Variants of a minibinder against an ImmA/IrrE family metallo-endopeptidase

The target was an ImmA/IrrE family metallo-endopeptidase with this sequence: MEFNAVNAVLNSHWDGRLPVRPDLIAHRMGIEVLPIVSDGNNSNQCGYAEITDSGRRVIAYNTLDPHSRIRFTLAHELGHHVLDHTKQGRKLREYSNQDWNDGNYIEERDANRFAAELLMPEDAIKTLINKEKIYSIPHLASRFDVSEEAMYWRMKNLGYL

The binder, 87 residues long, started as: MSERDRAFLRMLKELLRRIEESVEEAMKAVGDDYPEYYELLETVEEKAEEIEEDIRNGAPLEELHRKIEGLADFKFIGFGLFAPEKR

Modelled complex:
């Protein structure tokens, strides 16, 4: 039997409403959501996930990012906590993706997958298509409050394209 | 163009450059072993070239920002969904 961490989180902490709000899910899990206030020296940082010295769990986002990027960043950083990537301190994510060539690339890949599945749950996609008859990428992206690119990839990966 | 706008454009160009470098490295590493991921990388490369042309043509900074962010989402999400396990 395959464990699905995303389904466990959604079943326990999602209110069932679209768009999925990763900030609310994090809050219900006792994970703090903090803004990164850029001073020009941090423009490359998308966000981070951290377990502080006191044991508190934090996810952070760059206040300069567009709304859809912030939502994906929060879902991604939440994935690091759920998948146990943050055992000793901070897990950083750069604005540019370097994951392919780093020793952490599997963790970043899995956190990206977690984020896509959390923000665009397949059951919700099926409901929109089958019950509400919404088929177009722009309309689906609007309902999930994600970029059209994120929605396109999700639909392609699920085999709807 | 204001000083803030010039700084913003420089940041956008740097983001695009980093995306392009990442694509080149990934294409070399993957070759044709994962056709869907390679196709994604080719799509990102094509979109990056379109954005470079938009920059040369003086497209609005908000439009450039949106396109570059969408391109990053395209590659970033595709990396999470299609990148092979390292071996």
């Amino acid at each position: 039997m395959e464990f699905n961490a995303v389904n466990a989180v959604l079943n326990s902490h999602w209110d069932g409403r679209l768009p999925v709000r990763p900030d609310l899910i994090a809050h219900r899990m006792g994970i703090e959501v903090l803004p990164i206030v850029s001073d020009g020296n941090n423009s490359n940082q998308c966000g981070y996930a951290e377990i502080t010295d006191s044991g508190r769990r934090v996810i952070a986002y760059n206040t300069l990012d567009p709304h859809s990027r912030i939502r994906f960043t929060l879902a991604h950083e939440l994935g690091h906590h759920v998948l146990d990537h943050t055992k000793q301190g901070r897990k950083l994510r750069e604005y540019s993706n370097q994951d392919w060539n780093d020793g952490n690339y599997i963790e970043e890949r899995d956190a990206n997958r977690f984020a896509a599945e959390l923000l665009m749950p397949e059951d919700a996609i099926k409901t929109l298509i089958n019950k509400e008859k919404i088929y177009s990428i722009p309309h689906l992206a609007s309902r999930f409050d994600v970029s059209e690119e994120a929605m396109y990839w999700r639909m392609k990966n699920l085999g709807y394209l | 163009m204001s000083e803030r706008d010039r700084a913003f454009l420089r940041m956008l160009k740097e983001l695009l450059r980093r995306i392009e470098e990442s694509v080149e490295e990934a294409m070399k590493a993957v070759g044709d072993d994962y056709p869907e991921y390679y196709e994604l990388l080719e799509t990102v490369e094509e979109k990056a070239e379109e954005i470079e042309e938009d920059i040369r043509n003086g497209a609005p900074l908000e439009e450039l920002h949106r396109k570059i962010e969408g391109l990053a989402d395209f590659k970033f999400i595709g990396f999470g969904l299609f990148a092979p396990e390292k071996r």

Every structure and every effect on binding described here was computed rather than measured.

The first mutant of the binder was V30->L + F74->M. V30, in helix 1, had no steady target contact, while F74, in helix 3, lay against the target's E149, Y152 and W153 and made a backbone hydrogen bond to W153. Binding-wise, this variant was predicted to be impaired. It had no reliable bound pose. Flexible methionine may have fitted that patch poorly, though either edit could have been responsible. The starting design remained the baseline.

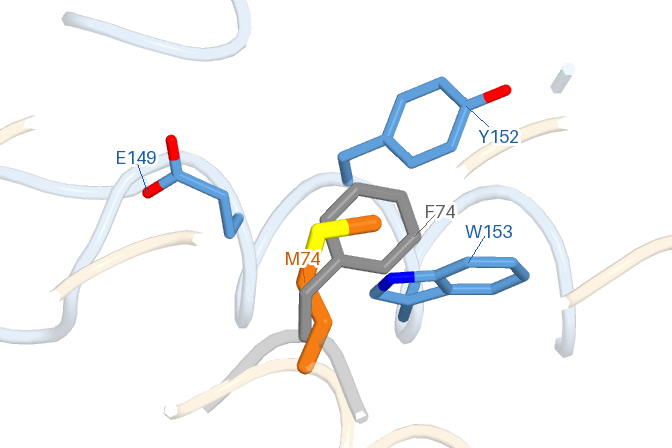
The binder's F74->M edit beside target E149, Y152 and W153, with the old side chain gray, the new one orange and the target's residues blue. Only one of the repeated predictions is pictured each time, with dashes for its possible hydrogen bonds; a bond that most other predictions lack is treated as absent in the text.

Next came F76->L + L81->N, both in helix 3. F76 touched the target's F72, R93, N97 and N112, and L81 its R113, W153 and N157. Computed against the baseline, the outcome was strongly negative for binding. The complex could not be modelled with confidence. One plausible cost was putting a polar amide where leucine had covered a hydrophobic surface.

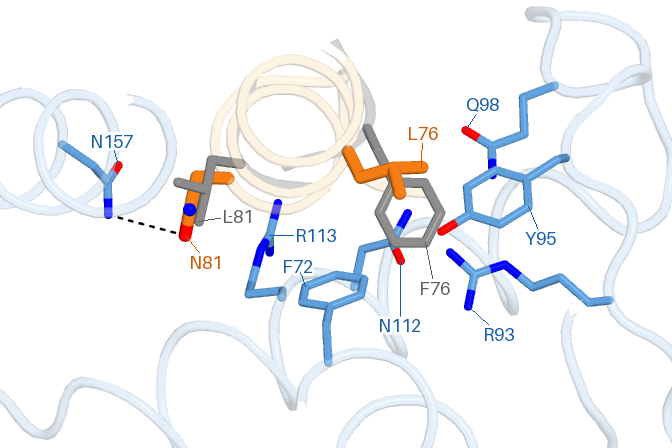
F76->L + L81->N, with target residues including F72, N112, R113 and N157.

In L40->W + F74->N, both original residues rested on the target's W153, one from helix 2 and one from helix 3. Should the binder carry this pair, the prediction went, its affinity would fall sharply. No dependable pose emerged. Tryptophan may have crowded that ring from one side, or asparagine left it poorly covered on another.

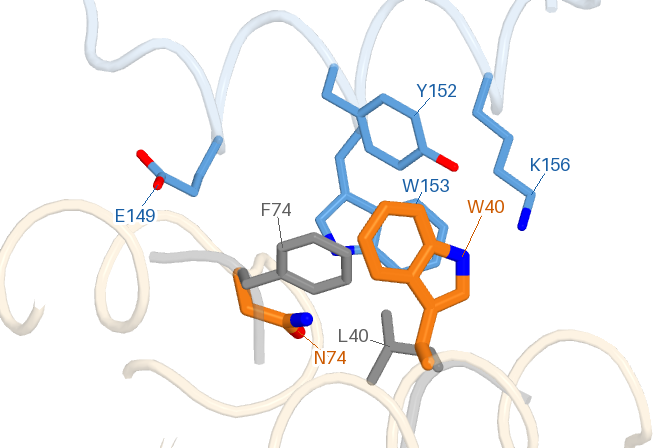
L40->W + F74->N laid onto the baseline's pose, near target E149, Y152, W153 and K156.

Then there was E69->V + F79->H, in helix 3. E69 touched the target's P66 and formed a salt bridge with its R69, while F79 sat among target D99, W100, Y105 and R109. In binding terms, the mutant was predicted to be badly impaired. Its placement was uncertain, so contacts could not show whether losing the charge or changing the ring mattered more.

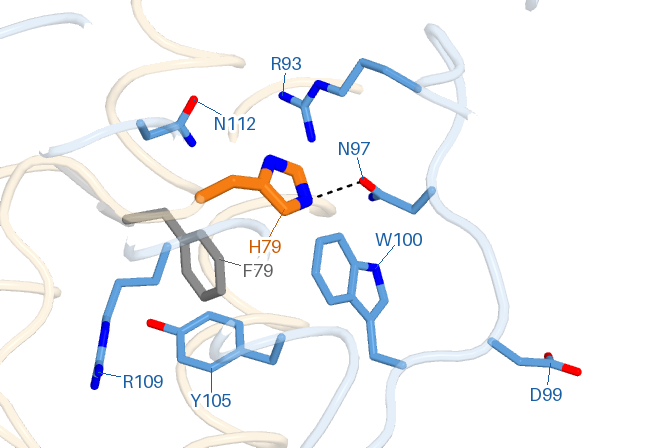
F79->H among target D99, W100, Y105 and R109.

E69->S + F74->L replaced the glutamate paired with the target's R69 and the phenylalanine lying on its E149, Y152 and W153. Set against the baseline, the computed outcome was positive for binding, and both edits were carried forward. S69 still touched target P66 but had no salt bridge, and L74 kept target E149 and W153. In helix 2, the binder's E39 now met target W153 and its K47 formed a salt bridge with target E149, although its D73 and F76 lost hydrogen bonds. Smaller side chains may have let helix 2 settle closer.

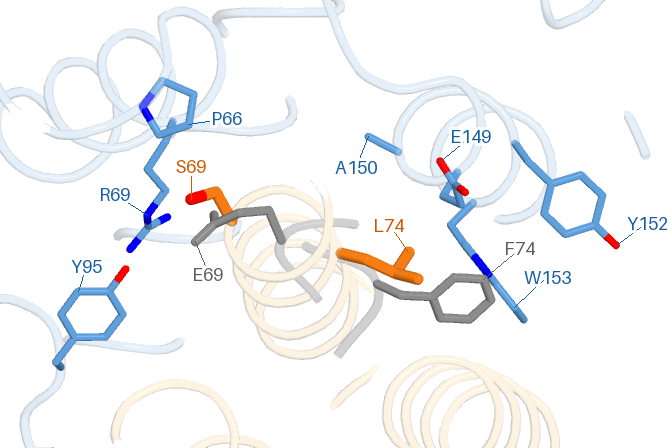
E69->S + F74->L, with target P66, R69, E149 and W153.

On that baseline came R18->I + I77->L. R18, in helix 1, hydrogen-bonded to the target's N44, and I77, in helix 3, nestled against its F72, A116 and A150. With these edits, the binder's affinity was expected to drop steeply. There was no trustworthy pose to inspect. Isoleucine cannot supply arginine's side-chain hydrogen bond, and leucine, branching differently from isoleucine, may have misfitted the hydrophobic pocket.

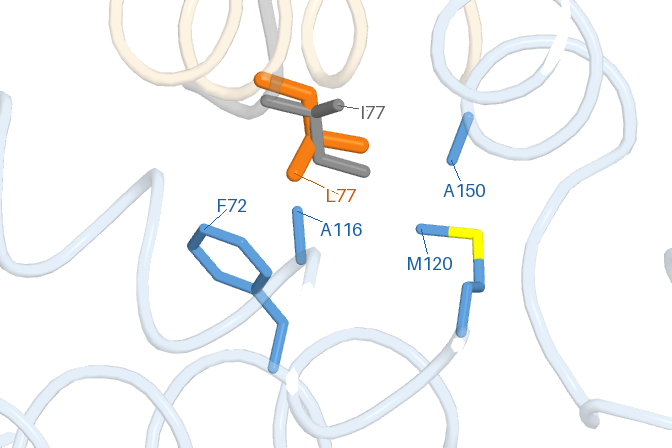
I77->L beside target F72, A116, M120 and A150.

P84->V + R87->S altered the binder's tail loop. P84 leaned on the target's W100 and made a backbone hydrogen bond to its Y105, whereas R87 only grazed that tryptophan. Binding-wise, the variant was modelled as severely impaired. Its position on the target was unresolved. Proline restricts the backbone, so its removal may have loosened the tail.

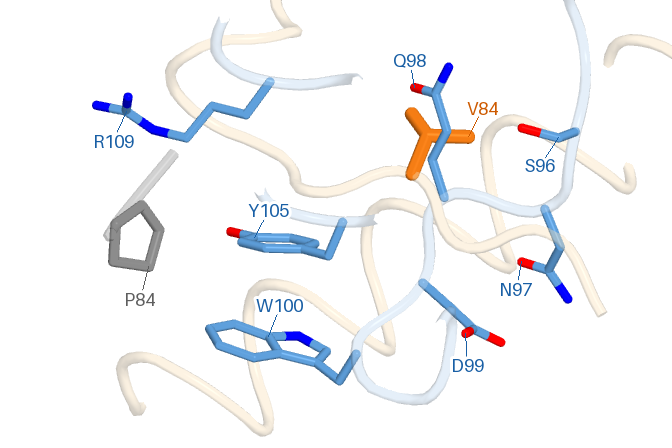
P84->V laid onto the baseline's pose, near target W100, Y105 and R109.

F76->L + F82->L exchanged two helix 3 rings for leucines. F76 then contacted the target's R69, F72 and Q98, and F82 its W153 and N157. The computed comparison with the baseline came out heavily negative for binding. No convincing complex was obtained. Losing the aromatic contact between F82 and target W153 was a possible cause, though it could not be separated from the edit at 76.

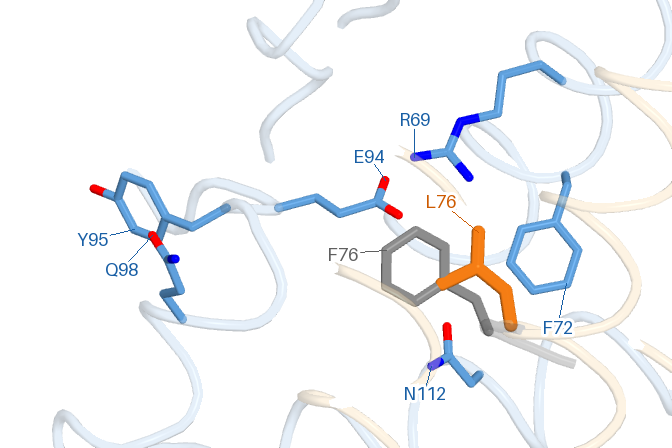
F76->L with target R69, F72, Q98 and N112.

A29->G + L74->F removed a helix 1 methyl group that touched the target's W100, and restored phenylalanine where leucine met its E149 and W153. Were the binder to carry both, its predicted affinity would fall a long way. The bound arrangement was left in doubt. Glycine tends to destabilize helices, and the larger ring may have undone the packing gained around helix 2.

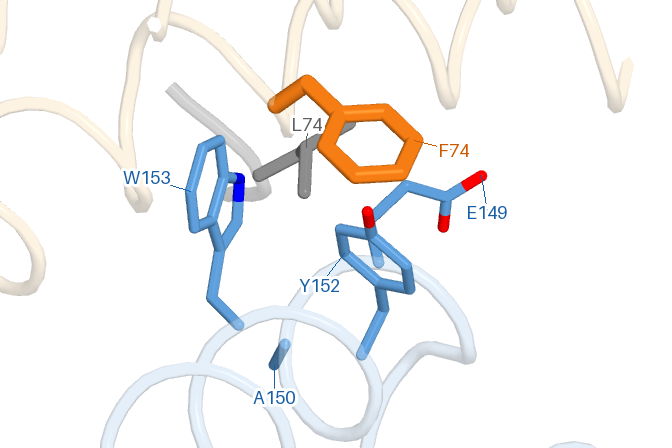
L74->F beside target E149, A150, Y152 and W153.

In E36->L + F79->D, the helix 2 glutamate had only brushed the target's W153 and K156, while F79 had lain against its Q98, Y105, E108 and R109. For binding, this variant was predicted to be greatly impaired. It yielded no reliable pose. Trading a broad ring for a small charged group may have been costly in this particular setting, but neither edit was tested alone.

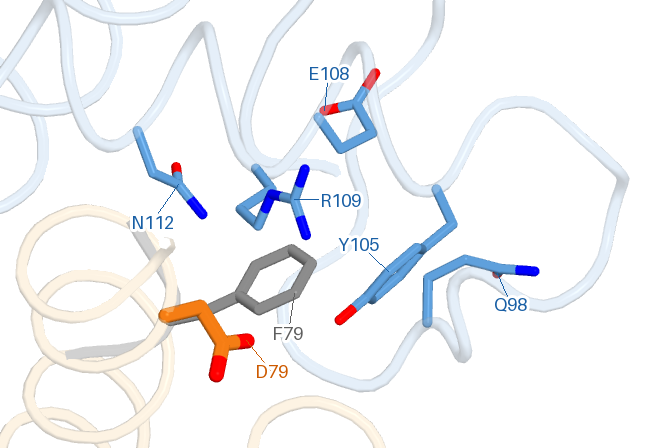
F79->D among target Q98, Y105, E108 and R109.

L15->Q + A83->G paired edits in helix 1 and the tail. L15 rested on the target's Y95, and A83 touched its R109 and bonded to it through the backbone. Computed against the baseline, the outcome was strongly positive for binding, and this mutant became the baseline. Q15 hydrogen-bonded to target R69, G83 kept the backbone bond, and the binder's F76 gained contact with target S96. Glutamine may have suited this polar spot, or glycine may have eased the turn out of helix 3.

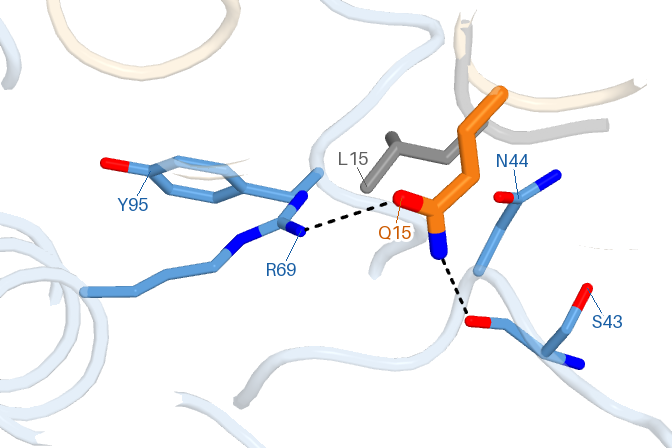
L15->Q with target S43, N44, R69 and Y95.

Next was R18->V + L81->F. By now R18 only skimmed the target's N44, E94 and N97, while L81 was tucked against its A116, R154 and N157. Should the binder take on these edits, its affinity was expected to fall markedly. The modelled complex was too uncertain to read. With R18 so lightly engaged, crowding by the ring at 81 seemed the likelier cause.

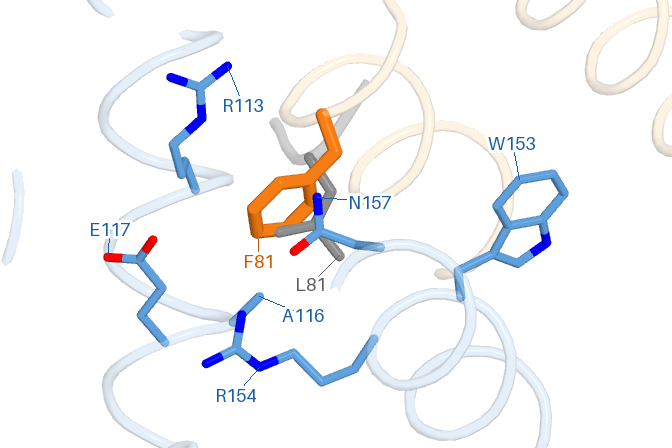
L81->F beside target A116, E117, R154 and N157.

V30->R + L81->F replaced the same leucine along with V30, which in this baseline touched the target's W100. Binding-wise, the prediction was a severely impaired variant. Again no pose could be trusted. Two losses sharing L81->F strengthened the suspicion that a ring did not fit there, although a long, charged arginine beside target W100 could also have hurt.

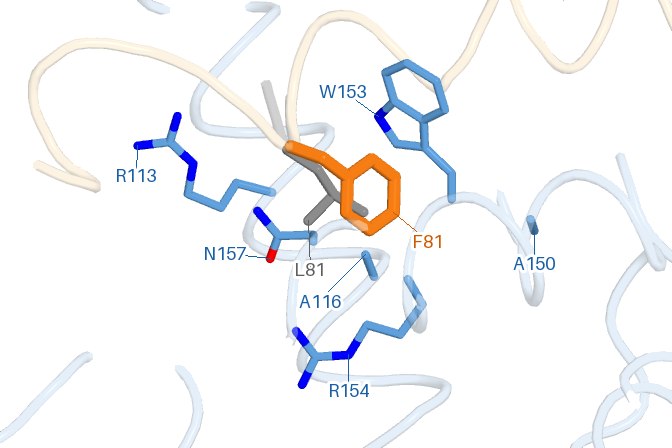
L81->F with target A116, A150, W153, R154 and N157.

E39->Y + L81->W changed that leucine together with E39, which lay on the target's W153 and formed a salt bridge with its K156. Relative to the baseline, the computed outcome was deeply negative for binding. No clear binding mode emerged. Tyrosine cannot form the salt bridge, and tryptophan was probably too large for a site where neither asparagine nor phenylalanine had fared well.

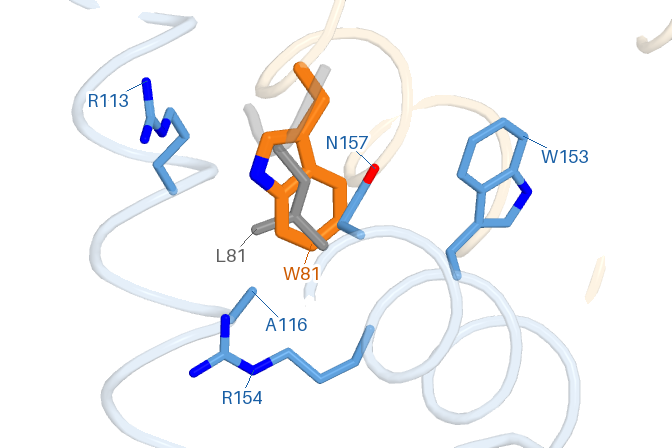
L81->W beside target R113, A116, W153, R154 and N157.

E39->R + H65->Y reversed the charge facing the target's K156 and replaced a helix 3 histidine that touched its P66. If the binder carried this pair, its affinity was predicted to fall. R39 had no salt bridge and scarcely reached target W153, while Y65 kept target P66 and added a hydrogen bond to target D65. Elsewhere, the binder's M11 lost target S43, and contacts of its F76 and F79 shifted. Placing a positive charge near lysine probably outweighed the new bond.

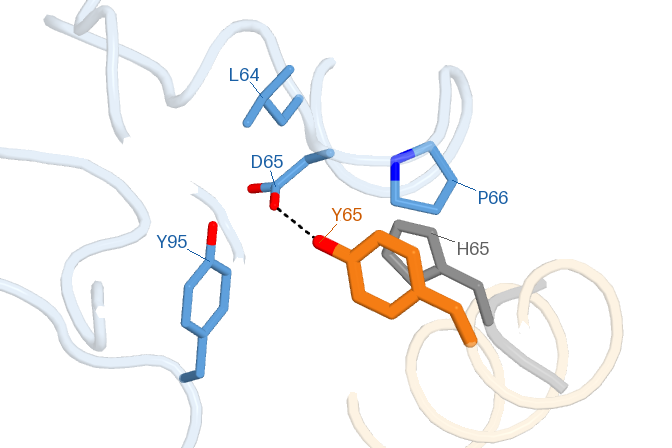
H65->Y with target L64, D65, P66 and Y95.

F76->A + F79->D removed two rings from helix 3. F76 had been touching the target's F72, Y95 and S96, and F79 its Y105, E108 and R109. In binding terms, the variant was predicted to be improved, and it became the baseline. A76 met target F72 and N112, and D79 hydrogen-bonded to target Q98. The binder's R66 and A72 also gained contact with target P66 and Y95, respectively. F79->D had earlier been part of a large loss, so context seemed to matter: alanine at 76 perhaps let the helix reseat in a way that suited aspartate.

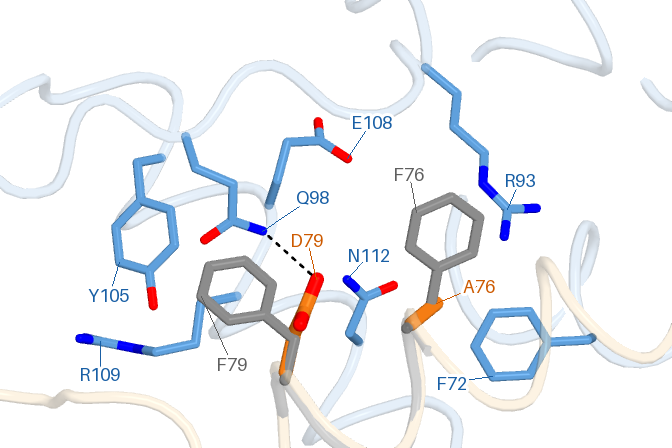
F76->A + F79->D, with target F72, Q98, Y105, R109 and N112.

G83->E + P84->W returned to the tail. G83 lightly brushed the target's Y105 and R109, while P84 lay on its W100 and made a backbone hydrogen bond to its R109. Computed against the baseline, the outcome was roughly flat for binding, and the edits were not kept. E83 found no steady partner. W84 retained the backbone bond and spread across target Q98, W100, Y105 and R109, but the binder's E85 lost its packing against that arginine. Gains and losses may have cancelled.

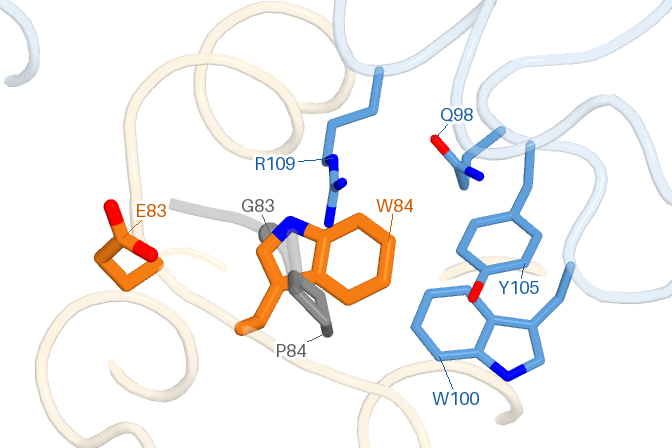
G83->E + P84->W beside target Q98, W100, Y105 and R109.

E36->L + L40->F lay in helix 2, where E36 touched the target's K156 and L40 its W153. With both in place, the binder's affinity was expected to hold about steady, and the baseline stood. Each new side chain kept its predecessor's partner, but the binder's R66, L74 and I77 lost contact with target P66, W153 and A150, respectively. The added hydrophobic bulk apparently redistributed the packing without improving it.

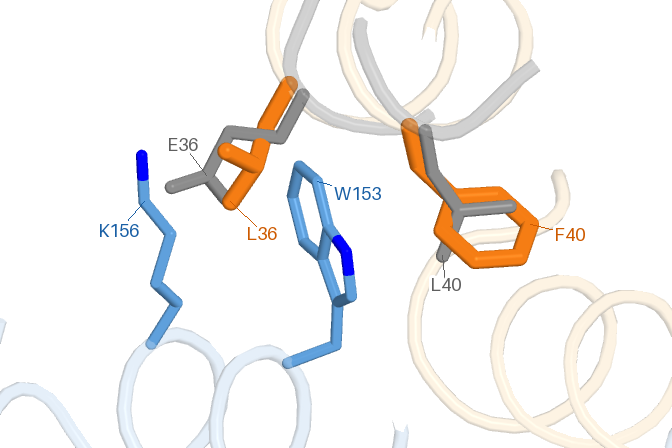
E36->L + L40->F beside target W153 and K156.

The best design overall carried L15->Q + E69->S + F74->L + F76->A + F79->D + A83->G, and was predicted to bind far better than the start. Its sequence was: MSERDRAFLRMLKEQLRRIEESVEEAMKAVGDDYPEYYELLETVEEKAEEIEEDIRNGAPLEELHRKISGLADLKAIGDGLFGPEKR

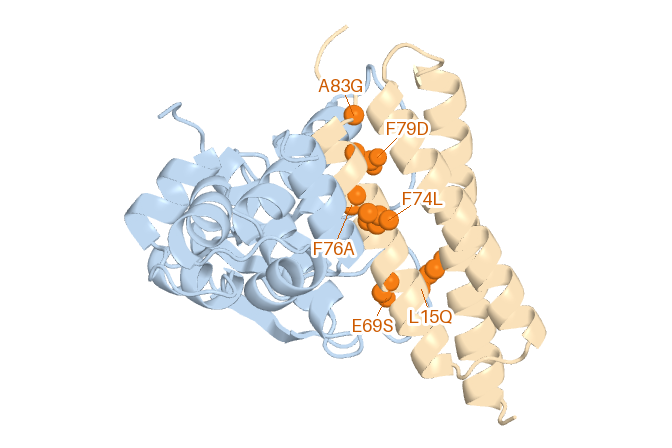
The whole final complex, with the target pale blue, the binder pale orange and the side chains that differ from the start as orange spheres.

So what did this target want from a binder? The predictions favored an interface carried by helix 3, with medium-sized aliphatic side chains at its core: L74 on target E149 and W153, I77 on target F72, A116 and A150, and L81 on target A116, R154 and N157. The binder's aromatic F82 and its L40 also covered target W153, while its A26, A29, V30, Y37 and P84 gathered around target W100. Complementary charges bordered these patches, pairing binder E39 with target K156, K47 with target E149, D73 with target R69 and R93, and E85 with target R113.

The predictions also favored small or polar residues in combination: serine at binder position 69 with leucine at 74, glutamine at 15 with glycine at 83, and alanine at 76 with aspartate at 79. Since these arrived in pairs, no single edit earned the credit. They disfavored mutants with an aromatic ring or asparagine at 81, leucine at 76, 77 or 82, or no negative charge at 39, subject to the same caution. Extra bulk at 40 or 84 brought no predicted gain, suggesting that fit counted for more than side-chain size.